Designing a minibinder against a Kribbella nucleotidyl transferase domain protein

The target sequence, from a polymerase nucleotidyl transferase domain-containing protein of Kribbella sp. VKM Ac-2571: MWLSTQNTICQTDRMTARLKGRRLRAEAAINGITAWAQLQTDARGLALIGSYAYGRPRMASDVDIVLVTANRERHISGMEWAGSIDRRPRLIRCQEWGPLTERRARLSSGLVVELGVVTGEWLSAPLDPGTAKVLRDGCRVLHDPENLFGRALREVRDPRTT

The starting design, a 90-residue minibinder: GELSEEELEALKEIVKYMMAYLVYYLLALLAKNSDKFSEEDIEDFVEWLKNAFENFLDNIADAKSAEEVKEIYQDYYKIFMEIFKEVFEQ

This is the structural model for those sequences.
Amino acid sequence: MWLSTQNTICQTDRMTARLKGRRLRAEAAINGITAWAQLQTDARGLALIGSYAYGRPRMASDVDIVLVTANRERHISGMEWAGSIDRRPRLIRCQEWGPLTERRARLSSGLVVELGVVTGEWLSAPLDPGTAKVLRDGCRVLHDPENLFGRALREVRDPRTT
Amino acid sequence: GELSEEELEALKEIVKYMMAYLVYYLLALLAKNSDKFSEEDIEDFVEWLKNAFENFLDNIADAKSAEEVKEIYQDYYKIFMEIFKEVFEQ
């Protein structure tokens, strides 16, 4: 446990304590989007990726989330996902990466959340090499009612198991 | 009453200057205390303040009434004071 070791870690703990609110805001955003997604009939899956999935974010790190949806247009034409966790979110970038539409929003607190919007095809076997890499690098499943992420993660571990 | 378009824009400029002064004050405090932070943490904190301030500016630009401008200013004042407390009072 980081908080229970040497004097050097006491200095690190003081710095970590000063950034505790940032981590709590990120956790609140993750939990809020998860709760929101669980109420959406078109939300087929939700997962955390990137530095927050690995457990080693920096203070300025974006929160990176992937939404698997049956209604892609809903989430690329609007900001309901960001509005679910912040009163005044601002879209700062929208970019296409093949089947994934990246939407980056700044929240009031200065936290940046990046939502990747995809359809179920993104997790279809056999996995596209890009999708497989994202899942291998680290993925924390937040909402997976159809086990789409579960099946895809098994394929990444053993490509012949589907 | 309601402000004219010209009066609303003047109010927006006033609150933008007031908030910029607060952000400058926070940056000055960071600089004064910079020996207490790593260079990486300083860079990250500056980026955090920049992102919050840019969001403030964008919301002020879109505001359509004096009441909305005041509400946005008050919300962001609280946000910046919370950031200050998290960084400097613990």
């Amino acid at each position: 446990m980081w908080l229970s070791t040497q004097n050097t870690i006491c200095q690190t703990d003081r710095m970590t304590a000063r950034l505790k609110g940032r981590r709590l805001r990120a956790e609140a955003a993750i939990n809020g989007i998860t709760a929101w997604a669980q109420l959406q009939t078109d939300a087929r899956g939700l997962a955390l990726i990137g530095s927050y999935a690995y457990g080693r974010p920096r203070m300025a790190s974006d929160v990176d989330i992937v939404l698997v949806t049956a209604n892609r247009e809903r989430h690329i034409s609007g900001m309901e996902w960001a509005g679910s966790i912040d009163r005044r979110p601002r879209l700062i970038r929208c970019q296409e990466w093949g089947p994934l539409t990246e939407r980056r929003a700044r929240l009031s607190s200065g936290l940046v959340v990046e939502l990747g919007v995809v359809t179920g095809e993104w997790l279809s076997a056999p996995l596209d090499p890009g999708t497989a890499k994202v899942l291998r690098d680290g993925c924390r499943v937040l909402h997976d009612p159809e086990n789409l992420f579960g099946r895809a993660l098994r394929e990444v571990r053993d490509p012949r198991t589907t | 009453g309601e402000l004219s378009e010209e009066e609303l824009e003047a109010l927006k400029e006033i609150v933008k200057y007031m908030m910029a002064y607060l952000v400058y004050y926070l940056l000055a405090l960071l600089a004064k205390n910079s020996d207490k932070f790593s260079e990486e943490d300083i860079e990250d904190f500056v980026e955090w303040l920049k992102n919050a301030f840019e969001n403030f500016l964008d919301n002020i630009a879109d505001a359509k009434s004096a009441e909305e401008v005041k509400e946005i200013y008050q919300d962001y004042y609280k946000i910046f004071m919370e950031i200050f407390k998290e960084v400097f009072e613990q």

The site is rich in arginine. Target Arg18, Arg22 and Arg25 lie on a helix, Arg106 on a strand, and Arg58, Arg88 and Arg90 in loops. Among these charges, target Met59, Ala60 and the stretch from Ser108 to Gly110 offer uncharged surface and backbone groups for hydrogen bonding. The binder meets them mainly with helices 2 and 3. All structures and binding effects described here are computed predictions, not experimental measurements.

Trial 1. D41E lengthens an acidic side chain on binder helix 2, where Asp41 only grazes target Leu19 and Met59. The substitution is expected to reduce affinity and is dropped. Glu41 forms a salt bridge with target Arg18, the backbone of binder Lys36 hydrogen-bonds to that arginine, and binder Glu54 pairs with target Arg106. These gains do not explain the result.

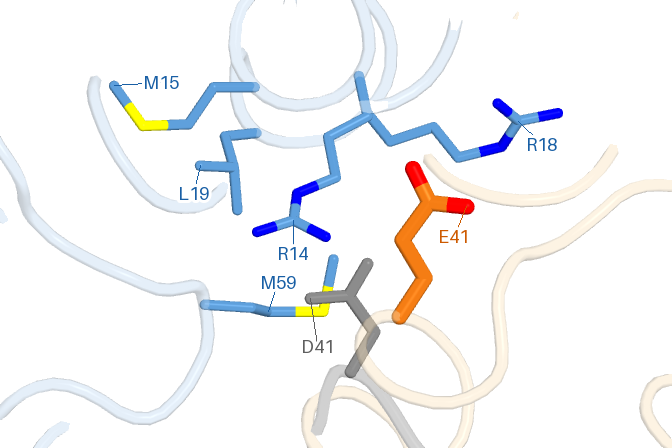
D41E near target Met15, Arg18, Leu19 and Met59, with the old side chain gray, the new one orange and target residues blue. Dashes in these pictures mark polar contacts in a single prediction; only those that persist from model to model count as bonds in the text.

Trial 2. D58Q/V87M alters both contact helices. Binder Asp58 rests against target Arg90 and forms a salt bridge with Arg106, while binder Val87 brushes target Arg18. The pair is predicted to destabilize the complex greatly, and the starting design stays. No reliable binding arrangement emerges. Removing a negative charge among arginines may be responsible, but so may the longer methionine.

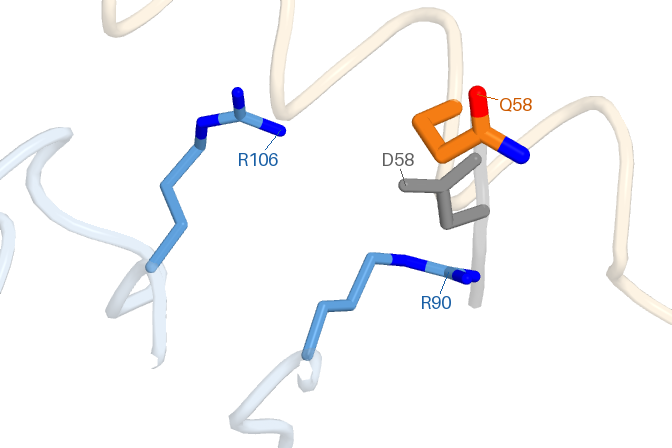
D58Q beside target Arg90 and Arg106.

Trial 3. D41W puts a large aromatic ring in place of binder Asp41, which lightly contacts target Leu19 and Met59. This is expected to hurt badly and is discarded. The variant cannot be placed on the target with confidence, perhaps because tryptophan is too bulky here.

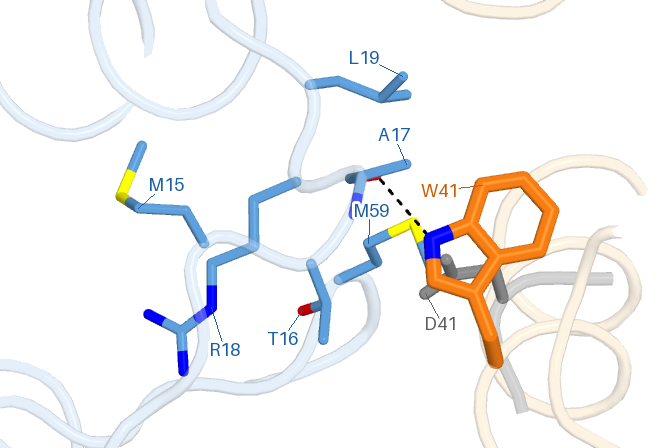
D41W with target Met15 through Leu19 and Met59.

Trial 4. A52N enlarges a helix 2 alanine that just reaches target Ser108, Ser109 and Gly110. It is expected to reduce affinity sharply, so alanine stays. The variant's position on the target is uncertain. A methyl group probably fits against this stretch, whereas an amide needs more room and hydrogen-bond partners.

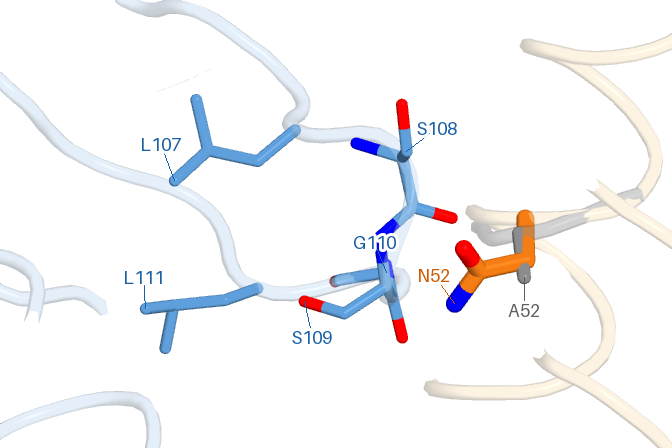
A52N laid onto the earlier design's pose, beside target Leu107 through Leu111.

Trial 5. W48Y exchanges aromatic rings on helix 2. Binder Trp48 lies against target Arg22, Arg25, Met59 and Gly110 and hydrogen-bonds to the Ser109 backbone. The substitution is predicted to stabilize the complex, and the variant becomes the incumbent. Tyr48 contacts target Arg22, Ser109 and Gly110 and hydrogen-bonds to Arg25. Binder Glu54 gains a salt bridge with target Arg106, while binder Asp44 loses its bond to the target Met59 backbone. Tyrosine may suit this spot because it keeps a ring for packing and offers a hydroxyl to the polar surroundings.

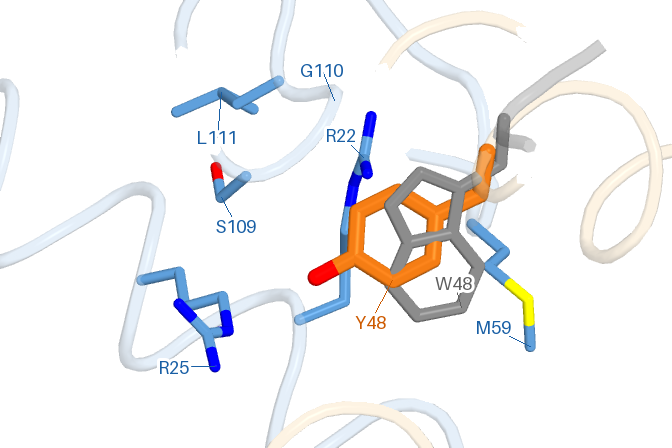
W48Y among target Arg22, Arg25, Met59, Ser109 and Gly110.

Trial 6. K36S removes a positive charge from helix 1, where binder Lys36 has no lasting contact with the target. Predicted affinity is essentially unchanged, and the incumbent stands. Ser36 also makes no lasting contact, which likely explains the lack of effect.

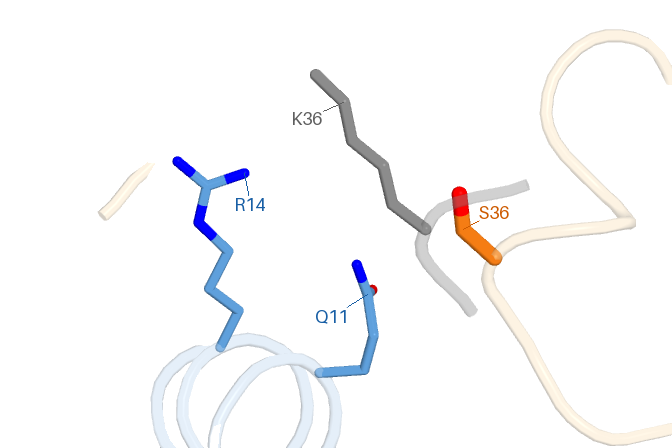
K36S with target Gln11 and Arg14.

Trial 7. N51S/E71Q shortens a helix 2 amide and neutralizes a helix 3 acid. Binder Asn51 has packing contacts and hydrogen bonds with target Arg106 and Gly110, and binder Glu71 forms salt bridges with target Arg87 and Arg88. Together the substitutions are expected to hurt severely, and neither is kept. No dependable pose is found. Shorter reach at 51, lost charge at 71, or both could be the cause.

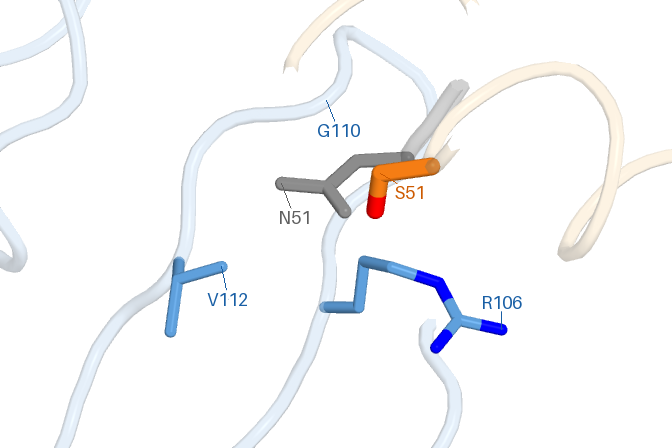
N51S laid onto the earlier design's pose, with target Arg106, Gly110 and Val112.

Trial 8. E54S/E82D shortens two binder glutamates. Glu54 on helix 2 pairs with target Arg106, and binder Glu82 on helix 3 with target Arg25. The change is predicted to destabilize the complex and is set aside. Ser54 hardly reaches its arginine and Asp82 has no persistent contact, although binder Asp44 regains its bond to the target Met59 backbone. Losing two salt bridges with little in return probably accounts for the decline.

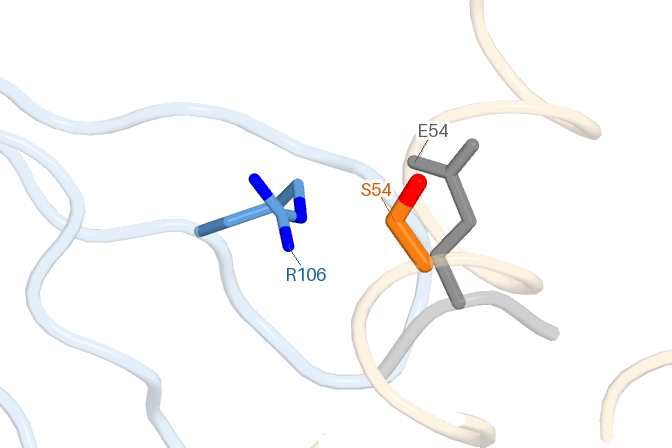
E54S beside target Arg106.

Trial 9. N55Q/E89Q introduces two glutamines. Binder Asn55 on helix 2 sits against target Arg90 and Arg106, hydrogen-bonding to the Arg106 side chain and the backbones of Arg106 and Leu107. Binder Glu89, in a loop, has no regular target partner. The pair is expected to reduce affinity greatly and is rejected. The binding geometry becomes uncertain. An extra methylene at 55 could misalign its hydrogen bonds, though the lost charge at 89 may also matter.

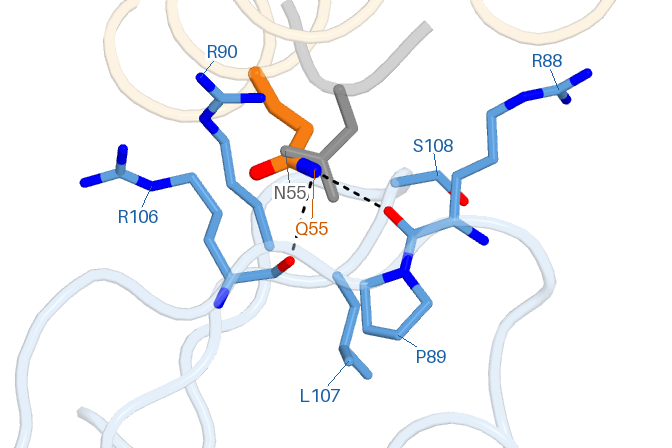
N55Q near target Arg88, Arg90, Arg106 and Leu107.

Trial 10. N51H/E71A again replaces binder Asn51, which bonds to target Arg106 and Gly110, and binder Glu71, the partner of target Arg87 and Arg88. It is predicted to destabilize the complex strongly, leaving the incumbent in place. There is no trustworthy pose to inspect. Histidine may fit poorly, but both this trial and trial 7 also remove the acid at 71, so the two positions cannot be separated.

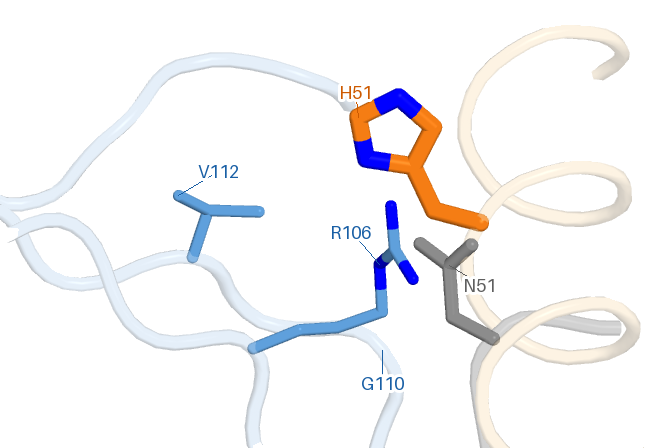
N51H with target Arg106, Gly110 and Val112.

Trial 11. F37L/F45K replaces two binder phenylalanines, the first in a loop against target Arg18 and the second on helix 2 against target Met59. The substitutions are expected to hurt a great deal and are not retained. The variant has no well-defined placement. Lysine is plausibly a poor partner for nonpolar methionine, and leucine lacks an aromatic face to present to arginine.

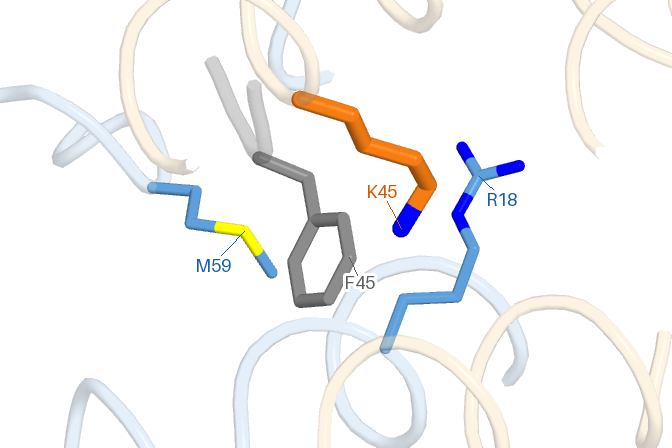
F45K with target Arg18 and Met59.

Trial 12. K36E/N55D adds two acids. Binder Lys36 has no stable target contact, while binder Asn55 touches target Arg90 and hydrogen-bonds to Arg106 and Leu107. The pair is expected to enhance affinity greatly, and both join Tyr48 in the incumbent. The binder shifts on the target. Asp55 forms a salt bridge with target Arg106 and rests on Ile92, while binder Glu36 skims target Gln11 and Arg14. Binder Asp44 trades packing against target Ala60 for hydrogen bonds to the Met59 and Ala60 backbones. Binder Tyr48 gains contact with target Met59 but loses Ser109 and its bond to Arg25. The new salt bridge is a plausible cause, but the charge reversal at 36 also suits this positive surface, and neither substitution is tested alone.

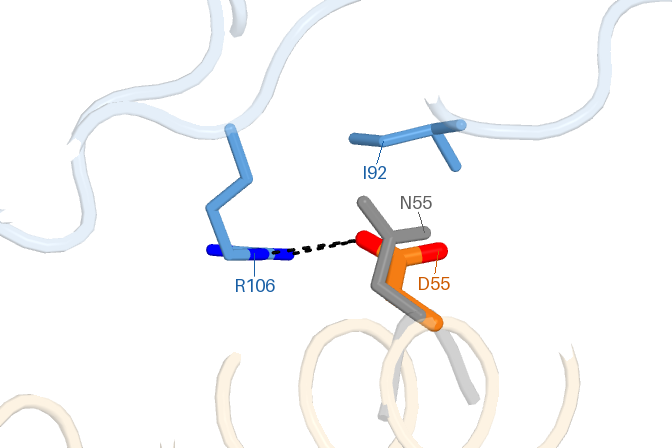
N55D with target Ile92 and Arg106, the old binder laid onto the new pose.

Trial 13. D41E returns in the shifted pose, where binder Asp41 contacts target Met15 and forms a salt bridge with Arg18. It is expected neither to help nor to hurt appreciably, so aspartate remains. Glu41 keeps both interactions, and binder Glu82 gains a salt bridge with target Arg25. Either acid seems to serve here, and the contrast with trial 1 suggests that a substitution's effect depends on the design around it.

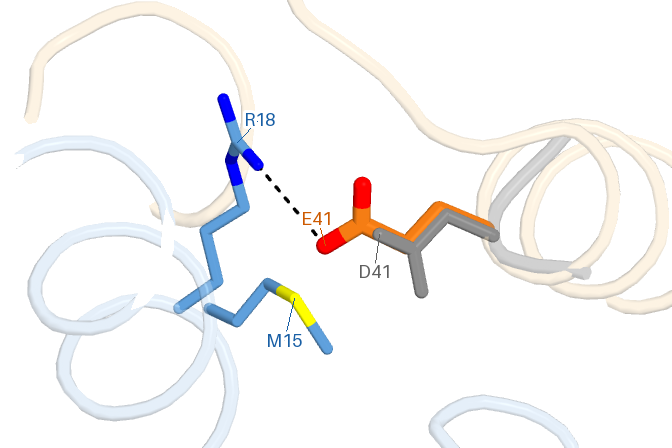
D41E beside target Met15 and Arg18.

Trial 14. D75G/I79R changes helix 3. Binder Asp75 pairs with target Arg88 and Arg90, and binder Ile79 nestles against target Arg106 and Gly110. This is predicted to destabilize the complex severely and is discarded. New contacts cannot be assigned reliably. Glycine removes an acid and may weaken the helix, while the new arginine may be repelled by target Arg106.

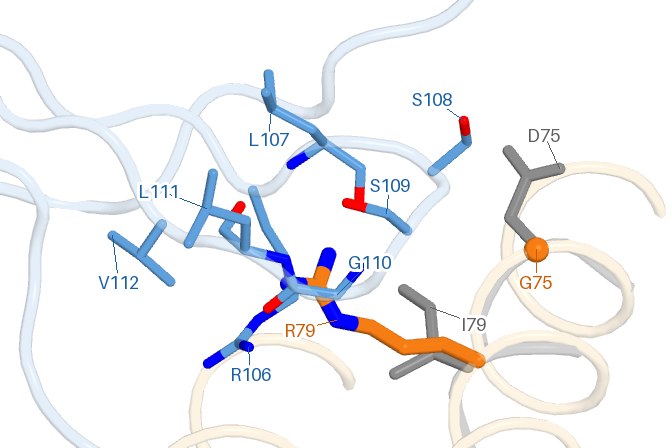
D75G/I79R laid onto the earlier design's pose, with target Arg106 through Val112.

Trial 15. Y48L/E71K removes a ring and reverses a charge. Binder Tyr48 contacts target Arg22, Met59 and Ala60 and hydrogen-bonds to the Gly110 backbone, while binder Glu71 now only brushes target Arg88 and Arg90. The pair is expected to reduce affinity, and the incumbent holds. Leu48 keeps only target Met59 and Ala60, whose backbones lose their bonds to binder Asp44, and binder Lys71 presses against the like charge of target Arg88. These costs apparently outweigh new salt bridges from binder Glu40 and Glu43 to target Arg58 and a bond from the binder Asn51 backbone to target Arg106.

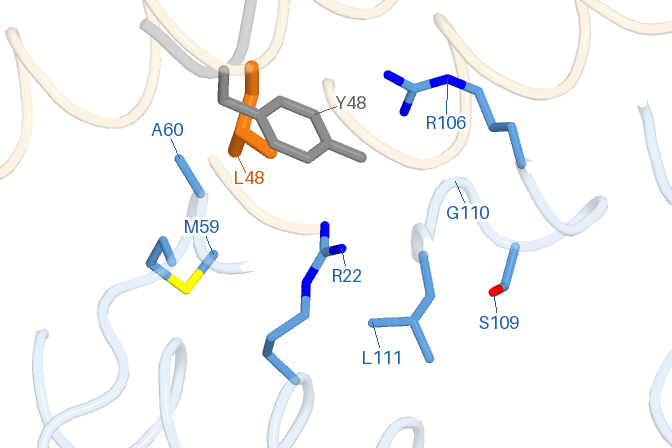
Y48L among target Arg22, Met59, Ala60 and Gly110.

Trial 16. S38T/E82L alters a binder loop serine and a helix 3 glutamate, neither of which consistently touches the target in the incumbent. The pair is expected to help and is kept. Thr38 now rests against target Thr12, and binder Leu82 against target Ser109. Added packing probably explains the gain, though each substitution's share is unknown.

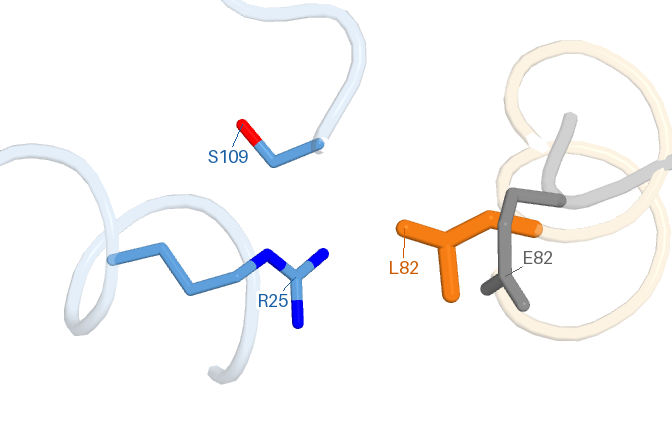
E82L with target Arg25 and Ser109.

The best design overall carries K36E/S38T/W48Y/N55D/E82L. Its interface is modelled with confidence, and it is predicted to bind far better than the starting design.

Its sequence: GELSEEELEALKEIVKYMMAYLVYYLLALLAKNSDEFTEEDIEDFVEYLKNAFEDFLDNIADAKSAEEVKEIYQDYYKIFMLIFKEVFEQ

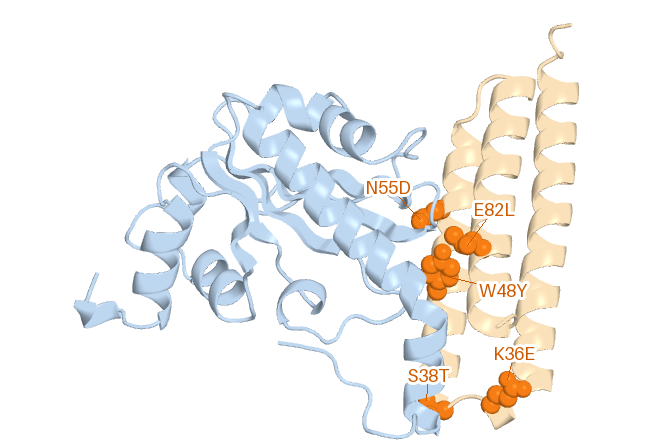
The final complex, with the target pale blue, the binder pale orange and side chains that differ from the start as orange spheres.

The predictions favor a binder that meets this target's arginines with well-placed acids. In the final model, binder Asp55 pairs with target Arg106, binder Glu40 and Asp44 with target Arg58, and binder Asp58 with target Arg93. Binder Asp75 engages target Arg88 and Arg90, while binder Glu36 and Glu86 reach target Arg18 and Arg25, respectively.

Between the charges, the predictions favor close packing. Tyrosine is preferred to tryptophan at binder position 48, where it covers target Arg22, Met59 and Ala60 and bonds to the Gly110 backbone. The favored binder keeps aromatic rings at 37 and 45, a small alanine at 52 and a nonpolar isoleucine at 79, and adds contacts through threonine at 38 and leucine at 82.

The predictions argue against tryptophan at binder position 41 and asparagine at 52. With less certainty, because the substitutions come in pairs, they also disfavor positive charge at 45, 71 or 79, removing the acids at 54, 58, 71 or 75, replacing Asn51, lengthening the side chain at 55 and giving up the ring at 48.